Student: What chemical problem does this site pose for a binder?

Tutor: The target is a MarR family DNA-binding transcriptional regulator from Oscillospiraceae. Its site, a helix with adjoining loops and a bit of strand, mixes nonpolar side chains with charged ones, so a binder has to cover the former while accommodating the latter. All the structures and changes in binding we discuss are computed, and none is confirmed by measurement.

Student: Here is the target sequence: MELNDCINFELNSVQNAVFNYFKGKLSPYDVTPIQYALLKCLWTEDMQTPTQLAQTLHLDTSSITGILARLEKKELIERIYNQQDRRSIHVHLLESGVALQKPIEDAIMEANKEIITGIDPEDYKFFRSQLKIIEANAKSK

And here is the starting minibinder, 77 residues long: SMSERLQEIFEEEYEKLKKFAAENGAKIEAWEQEFRSDGETIPIKVVKIVFPNGDIIIVVFKPEGDHLRITVYIFEN

This is the structural model for those sequences.
Amino acid sequence: MELNDCINFELNSVQNAVFNYFKGKLSPYDVTPIQYALLKCLWTEDMQTPTQLAQTLHLDTSSITGILARLEKKELIERIYNQQDRRSIHVHLLESGVALQKPIEDAIMEANKEIITGIDPEDYKFFRSQLKIIEANAKSK
Amino acid sequence: SMSERLQEIFEEEYEKLKKFAAENGAKIEAWEQEFRSDGETIPIKVVKIVFPNGDIIIVVFKPEGDHLRITVYIFEN
Repeated sequence: MELNDCINFELNSVQNAVFNYFKGKLSPYDVTPIQYALLKCLWTEDMQTPTQLAQTLHLDTSSITGILARLEKKELIERIYNQQDRRSIHVHLLESGVALQKPIEDAIMEANKEIITGIDPEDYKFFRSQLKIIEANAKSK
Repeated sequence: SMSERLQEIFEEEYEKLKKFAAENGAKIEAWEQEFRSDGETIPIKVVKIVFPNGDIIIVVFKPEGDHLRITVYIFEN
């Protein structure tokens, strides 16, 4: 069996190529893929707590805190504290973070279309269903 | 929504930005968004200019009383 015939290696190779492609689409806006994911949460619903964001993104608290600190330094978000309840922290989009929504979402939408160039839409739908089966098999074993 | 006067000011500034973009071979796009600040929802206009060298300018027009506040965000390639 050649190394490229191993599904784990093949999927990792594809994932690395796709990740680098999307990273390149985000770099013009000085935003990383994980920062995009956090911003996407806020574009869907602003004023979330760090705990809510951590749960949605499947990240631990220290990872979320680090990402928030970097986004805050870039002036894309701020953390708002309730003076009566310091445990009530909400993450709020700043003007620059709001202004980046359409440019970044357009770039990501176009990147998703571009990355499947040359694949028939029905074949892509079938491919996605096969990925779900592979994922389920891996989890059940 | 912006007042009619502020909309006219935006349109005048946007025409200048379109001319500037054309003179530099840059692509330009504009849209409206809502920005939440201090419990209020404020309509803003956003303009994106993409230059041939990959530089990007984002211009935000935000109403403040009878004036438009203009903020420029620059992303250099």

Each round compares a mutation with the template, the best design so far. To begin, is Q33E favourable for binding?

Tutor: No, it is predicted to be very unfavourable. In the template, Gln33 on the binder's first strand rests against the target's Val98 and hydrogen-bonds to its backbone. With glutamate, no reliable bound arrangement emerges. The two side chains are similar in shape, so the likely trouble is a negative charge beside a nonpolar side chain and backbone oxygens.

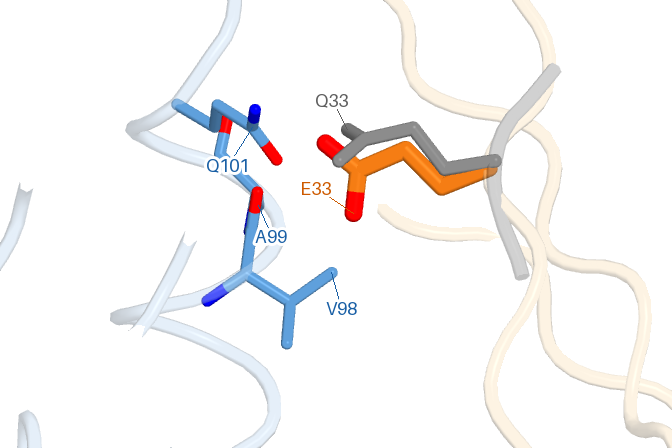
Q33E laid onto the template's pose, with the old side chain gray, the new one orange, and target Val98, Ala99 and Gln101 blue. Dashes in these pictures mark polar contacts in a single prediction; the text goes by what most predictions agree on, which may be fewer bonds.

Student: For F75M, in which direction does binding move, if any?

Tutor: Steeply downward, in the prediction. Phe75, on the binder's fourth strand, lies against the target's Tyr29 and Leu100, whereas the methionine variant cannot be placed with confidence. Methionine is nonpolar too, but a flexible chain probably substitutes poorly for a broad, flat ring.

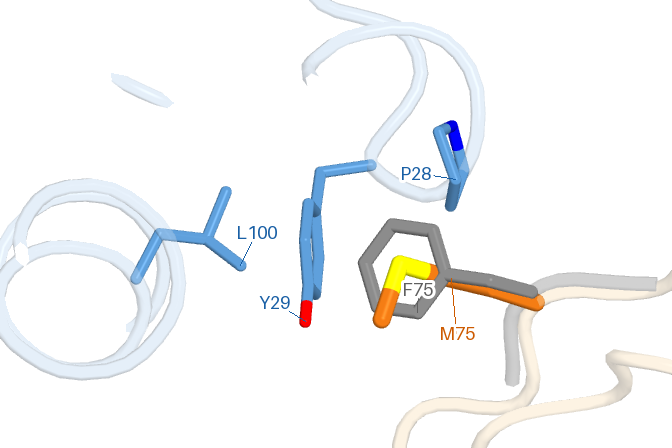
F75M laid onto the template's pose, near target Pro28, Tyr29 and Leu100.

Student: Does F75V cost us anything in binding?

Tutor: Yes, a large loss is predicted, again without a dependable pose. Valine is short and branched, and presumably cannot reach across the target's Tyr29 and Leu100 as phenylalanine does.

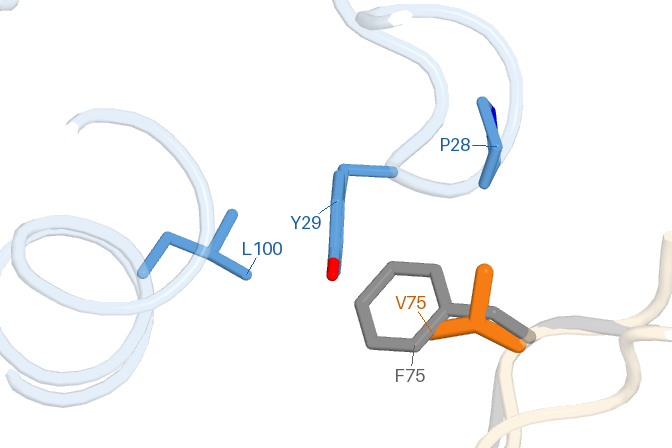
F75V laid onto the template's pose, near target Pro28, Tyr29 and Leu100.

Student: Should the W31Y variant bind worse than the template?

Tutor: Yes, it is expected to bind worse. Trp31, on the binder's first strand, covers the target's Lys102 and Pro103. With tyrosine, the binder's placement becomes uncertain. Aromatic faces suit proline rings and the hydrocarbon stem of lysine, and the smaller ring may cover too little of them.

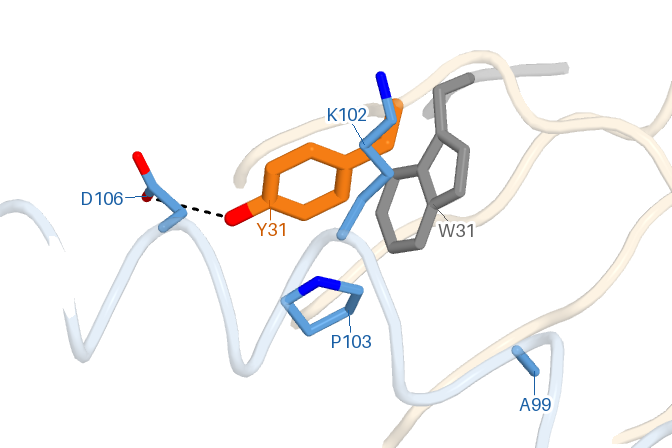
W31Y with target Ala99, Lys102, Pro103 and Asp106.

Student: If E34Q is made, would you call the result a stronger or weaker binder?

Tutor: Stronger, as modelled, and it becomes the template. Position 34 on the binder's first strand only grazes the target's Val98, whether it holds glutamate or glutamine, so the contacts don't explain the gain. Removing a negative charge might help near a site with several acidic residues.

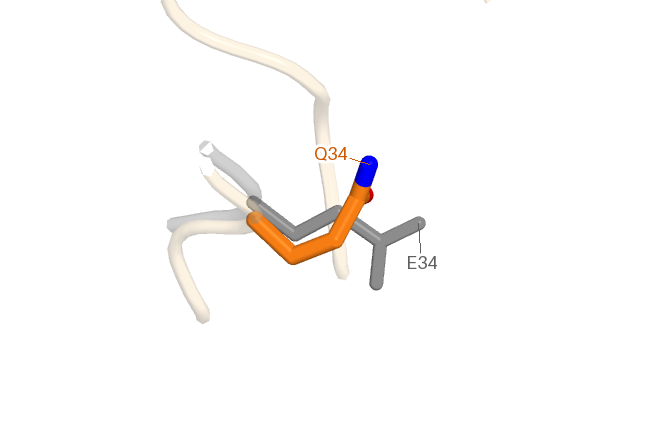
E34Q, with no target residue close enough to be drawn.

Student: Could you say whether I56K is a favourable change?

Tutor: It is computed to be strongly unfavourable. Ile56, on the binder's third strand, sits against the target's Tyr29, and the lysine variant has no convincing docked position. Replacing a compact nonpolar group with a long, charged one plausibly spoils that fit, since a charge is costly to withdraw from water.

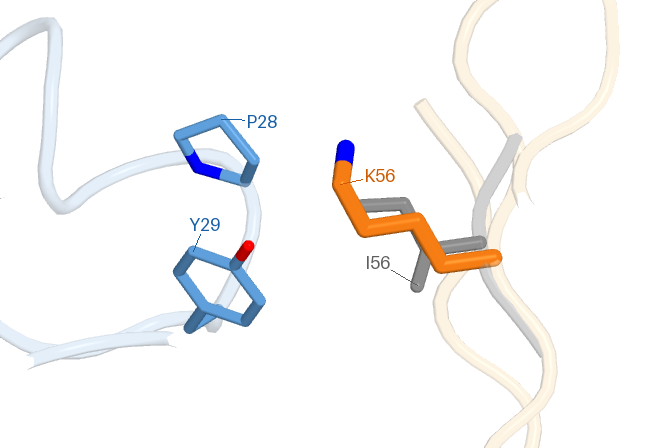
I56K with target Pro28 and Tyr29.

Student: Which way, if any, does T41E shift binding?

Tutor: No real shift is predicted. Neither threonine nor glutamate at this position on the binder's second strand keeps a lasting contact with the target, which probably explains the tolerance. The template retains Thr41.

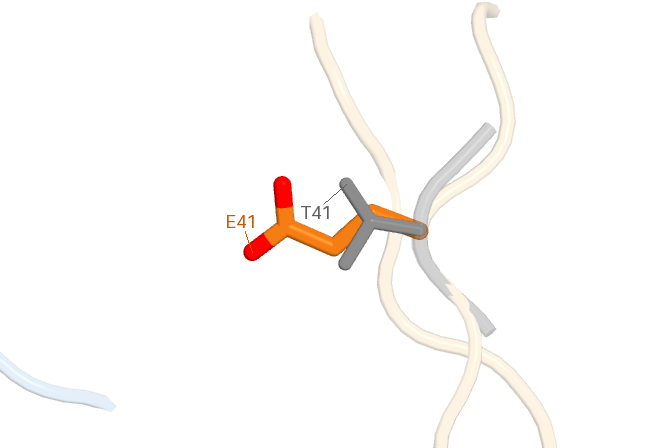
T41E, with no target residue near enough to appear.

Student: Is there any binding cost to I56Y?

Tutor: Yes, a heavy predicted cost. The contact between binder Ile56 and target Tyr29 gives way to a complex too uncertain to interpret. Two tyrosines can stack in principle, but this result and the lysine one suggest that the position needs a compact aliphatic side chain.

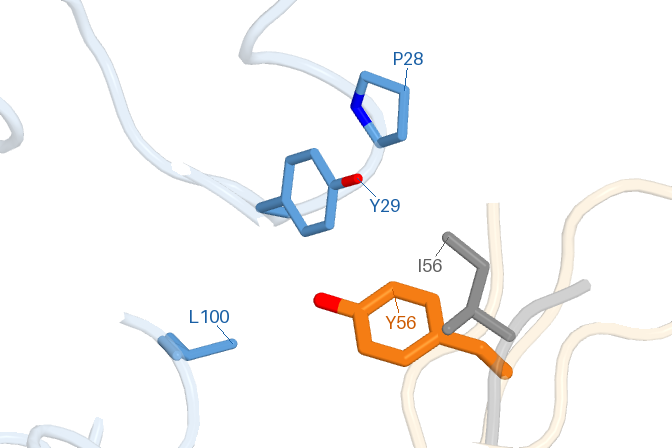
I56Y with target Pro28, Tyr29 and Leu100.

Student: Should we expect K62F to bind worse than the template?

Tutor: Yes, far worse by prediction. Lys62, on the binder's third strand, forms a salt bridge with the target's Glu95, and the phenylalanine variant yields no trustworthy pose. The mutation both removes a charge pair and sets a bulky nonpolar ring by a carboxylate, so the missing bridge need not be the whole cause.

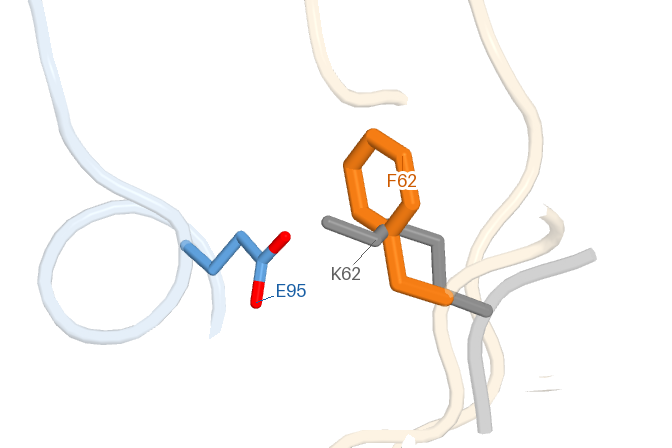
K62F with target Glu95.

Student: Would R36Q make a stronger or weaker binder?

Tutor: Neither; predicted binding is comparable. Arg36, on the binder's first strand, hydrogen-bonds to the target's His92 through its own backbone, and glutamine does the same. A main-chain bond can survive a change of side chain, which likely accounts for this. The template keeps arginine.

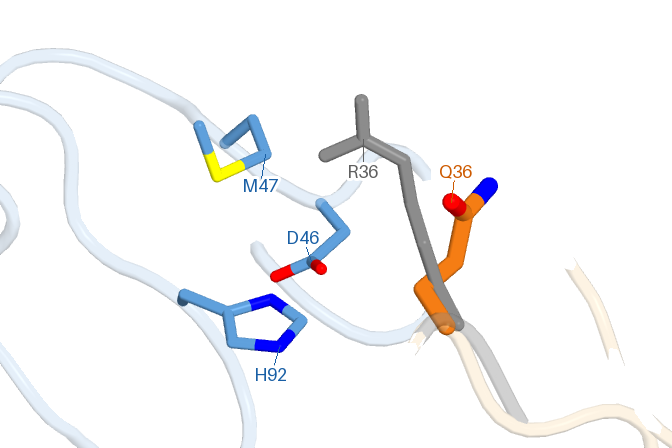
R36Q with target Asp46, Met47 and His92.

Student: Is I58V favourable for binding?

Tutor: No, the prediction is sharply unfavourable. Ile58, on the binder's third strand, only brushes the target's Ala99 and Pro103, yet valine leaves the binding mode unresolved. Such light contacts hardly explain so large an effect. Perhaps the extra carbon fills a gap or supports neighbouring binder side chains.

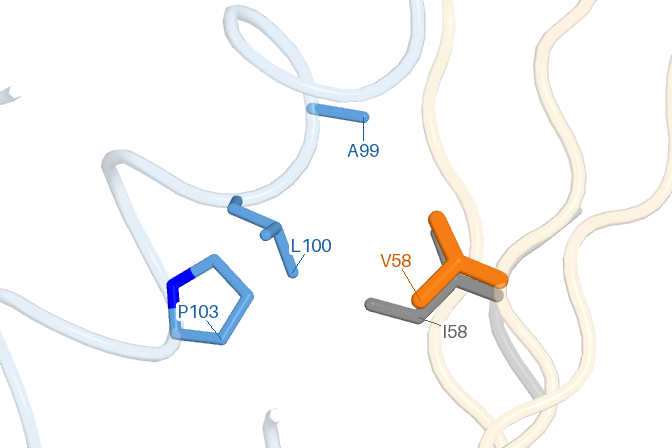
I58V with target Ala99, Leu100 and Pro103.

Student: What direction does binding take with F75V, now that the template carries E34Q?

Tutor: Far downward again, as computed. Where binder Phe75 meets the target's Tyr29 and Leu100 in the template, valine gives no credible complex. The gain at binder position 34 apparently cannot compensate for the missing ring.

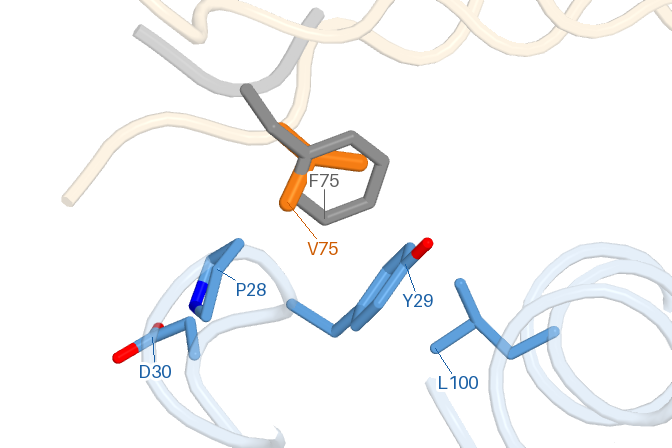
F75V with target Pro28, Tyr29, Asp30 and Leu100.

Student: Does Y73L cost us any binding?

Tutor: No, it brings a large predicted gain and is carried forward. Tyr73, on the binder's fourth strand, hydrogen-bonds to the target's Glu95 and leans on both that residue and Ser96. Leucine keeps the Ser96 contact and reaches target Leu100. Binder Phe75 also picks up target Asp30, while binder Lys62 loses its salt bridge to Glu95. Better nonpolar packing seems to outweigh the lost polar bonds, for which water may compete anyway.

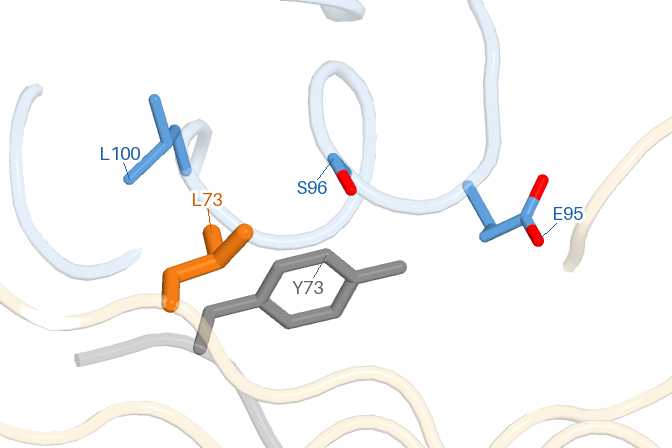
Y73L with target Glu95, Ser96 and Leu100.

Student: Should Q33A bind worse than this new template?

Tutor: No, it is predicted to bind better, so the template takes on alanine. Binder Gln33 packs against the target's Val98 and bonds to its backbone, while Ala33 scarcely reaches it. Binder Ile44 now settles onto Val98, and binder Phe35 leaves it. The salt bridge from binder Lys62 to target Glu95 returns, and that from binder Glu29 to target Lys102 goes. A small side chain may let the surfaces reseat. The hydrogen bond looks dispensable, which supports blaming charge for the Q33E result.

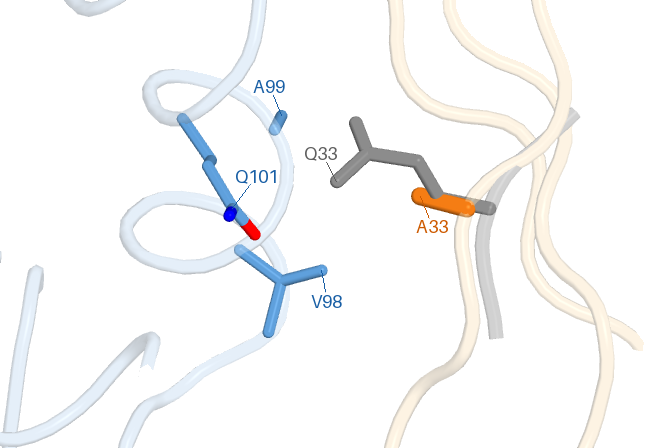
Q33A with target Val98, Ala99 and Gln101.

Student: With I44N, would you call the binder stronger or weaker?

Tutor: Much weaker, in the prediction. Ile44, on the binder's second strand, covers the target's Val98, whereas asparagine merely skims target Glu95. Binder Phe35 returns to Val98, binder Val60 leaves Glu95, and binder Arg36 trades its backbone bond with target His92 for a hydrogen bond to the backbone of target Thr44. A polar amide is probably a poor partner for valine, and the interface appears to shift in response.

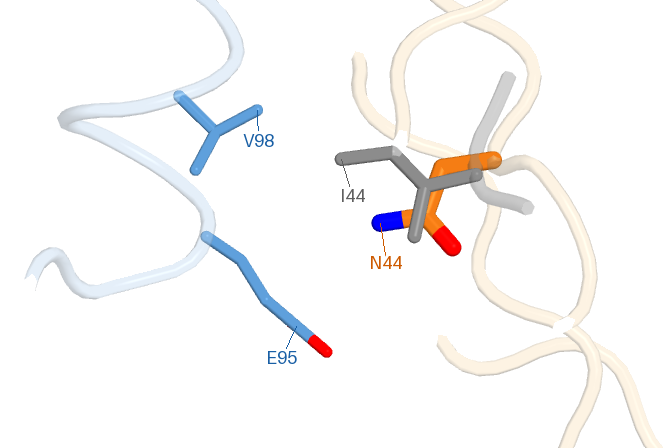
I44N with target Glu95 and Val98.

Student: Could V46L be called a favourable change?

Tutor: No, it is modelled as highly unfavourable. Both valine and leucine at this position on the binder's second strand touch the target's Ala99. With leucine, however, binder Ile44 loses target Val98, binder Leu73 loses target Leu100, and binder Arg69 loses a salt bridge to target Glu95, although binder Glu29 pairs with target Lys102 again. The longer side chain may prop the sheet away from the helix.

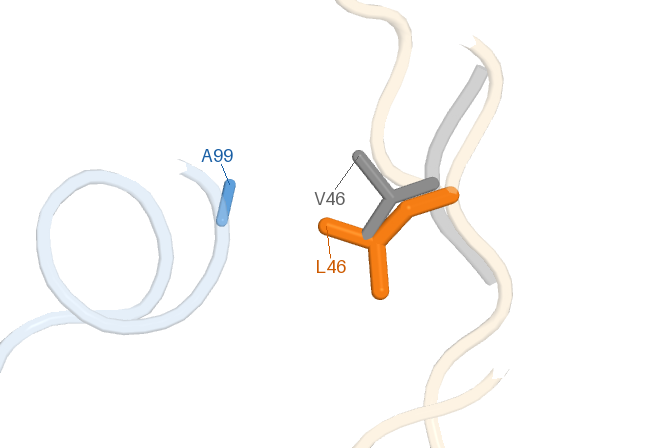
V46L with target Ala99.

Student: And for F75L, what is the direction of any change?

Tutor: Downward: predicted binding deteriorates. Binder Phe75 spans the target's Tyr29, Asp30 and Leu100, but leucine retains only Tyr29, and binder Leu73 slips off target Ser96. As with methionine and valine, being nonpolar seems insufficient without the ring's breadth.

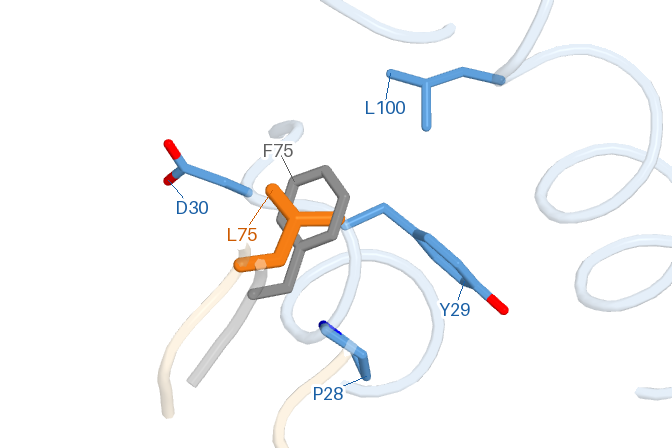
F75L with target Pro28, Tyr29, Asp30 and Leu100.

Student: Which design ranks highest overall?

Tutor: The one carrying E34Q, Y73L and Q33A. It is predicted to bind far better than the start, and its interface is modelled with confidence. Its sequence is: SMSERLQEIFEEEYEKLKKFAAENGAKIEAWEAQFRSDGETIPIKVVKIVFPNGDIIIVVFKPEGDHLRITVLIFEN

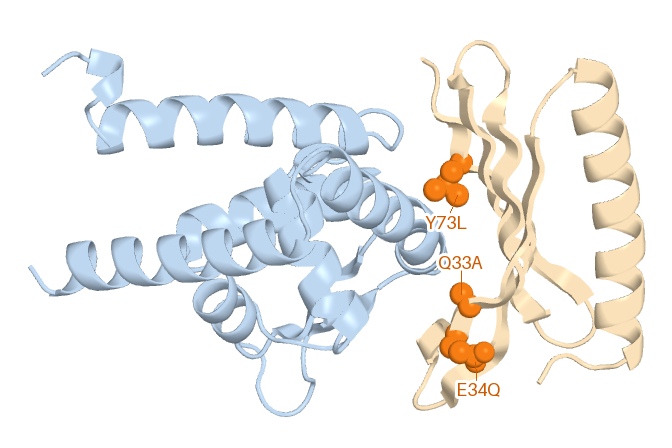
The whole final complex, with the target pale blue, the binder pale orange, and side chains that differ from the start as orange spheres.

Student: So what does this target want from a binder?

Tutor: The predictions favour a sheet bearing nonpolar side chains of closely matched size. Broad rings suit binder positions 75 and 31: phenylalanine over the target's Tyr29, Asp30 and Leu100, and tryptophan over its Lys102 and Pro103. Aliphatic groups suit the rest of that surface, with binder Ile44 on target Val98, binder Val46 on target Ala99, binder Ile56 and Ile58 on target Tyr29, and binder Leu73 on target Ser96 and Leu100.

Around this core, the binder's Lys62 and Arg69 offer positive charge to the target's Glu95, against which binder Phe35 and Val60 also rest. The backbone of binder residue 36 bonds to target His92 with either side chain tried. Alanine is favoured at binder position 33 and glutamine at 34, while 41 accepts threonine or glutamate.

On the binder, the predictions argue against negative charge at 33, an amide at 44, a charged or aromatic residue at 56, and phenylalanine in place of lysine at 62. They also disfavour shrinking 31, 58 or 75 and enlarging 46, since at this site even one carbon more or less can sharply lower predicted binding.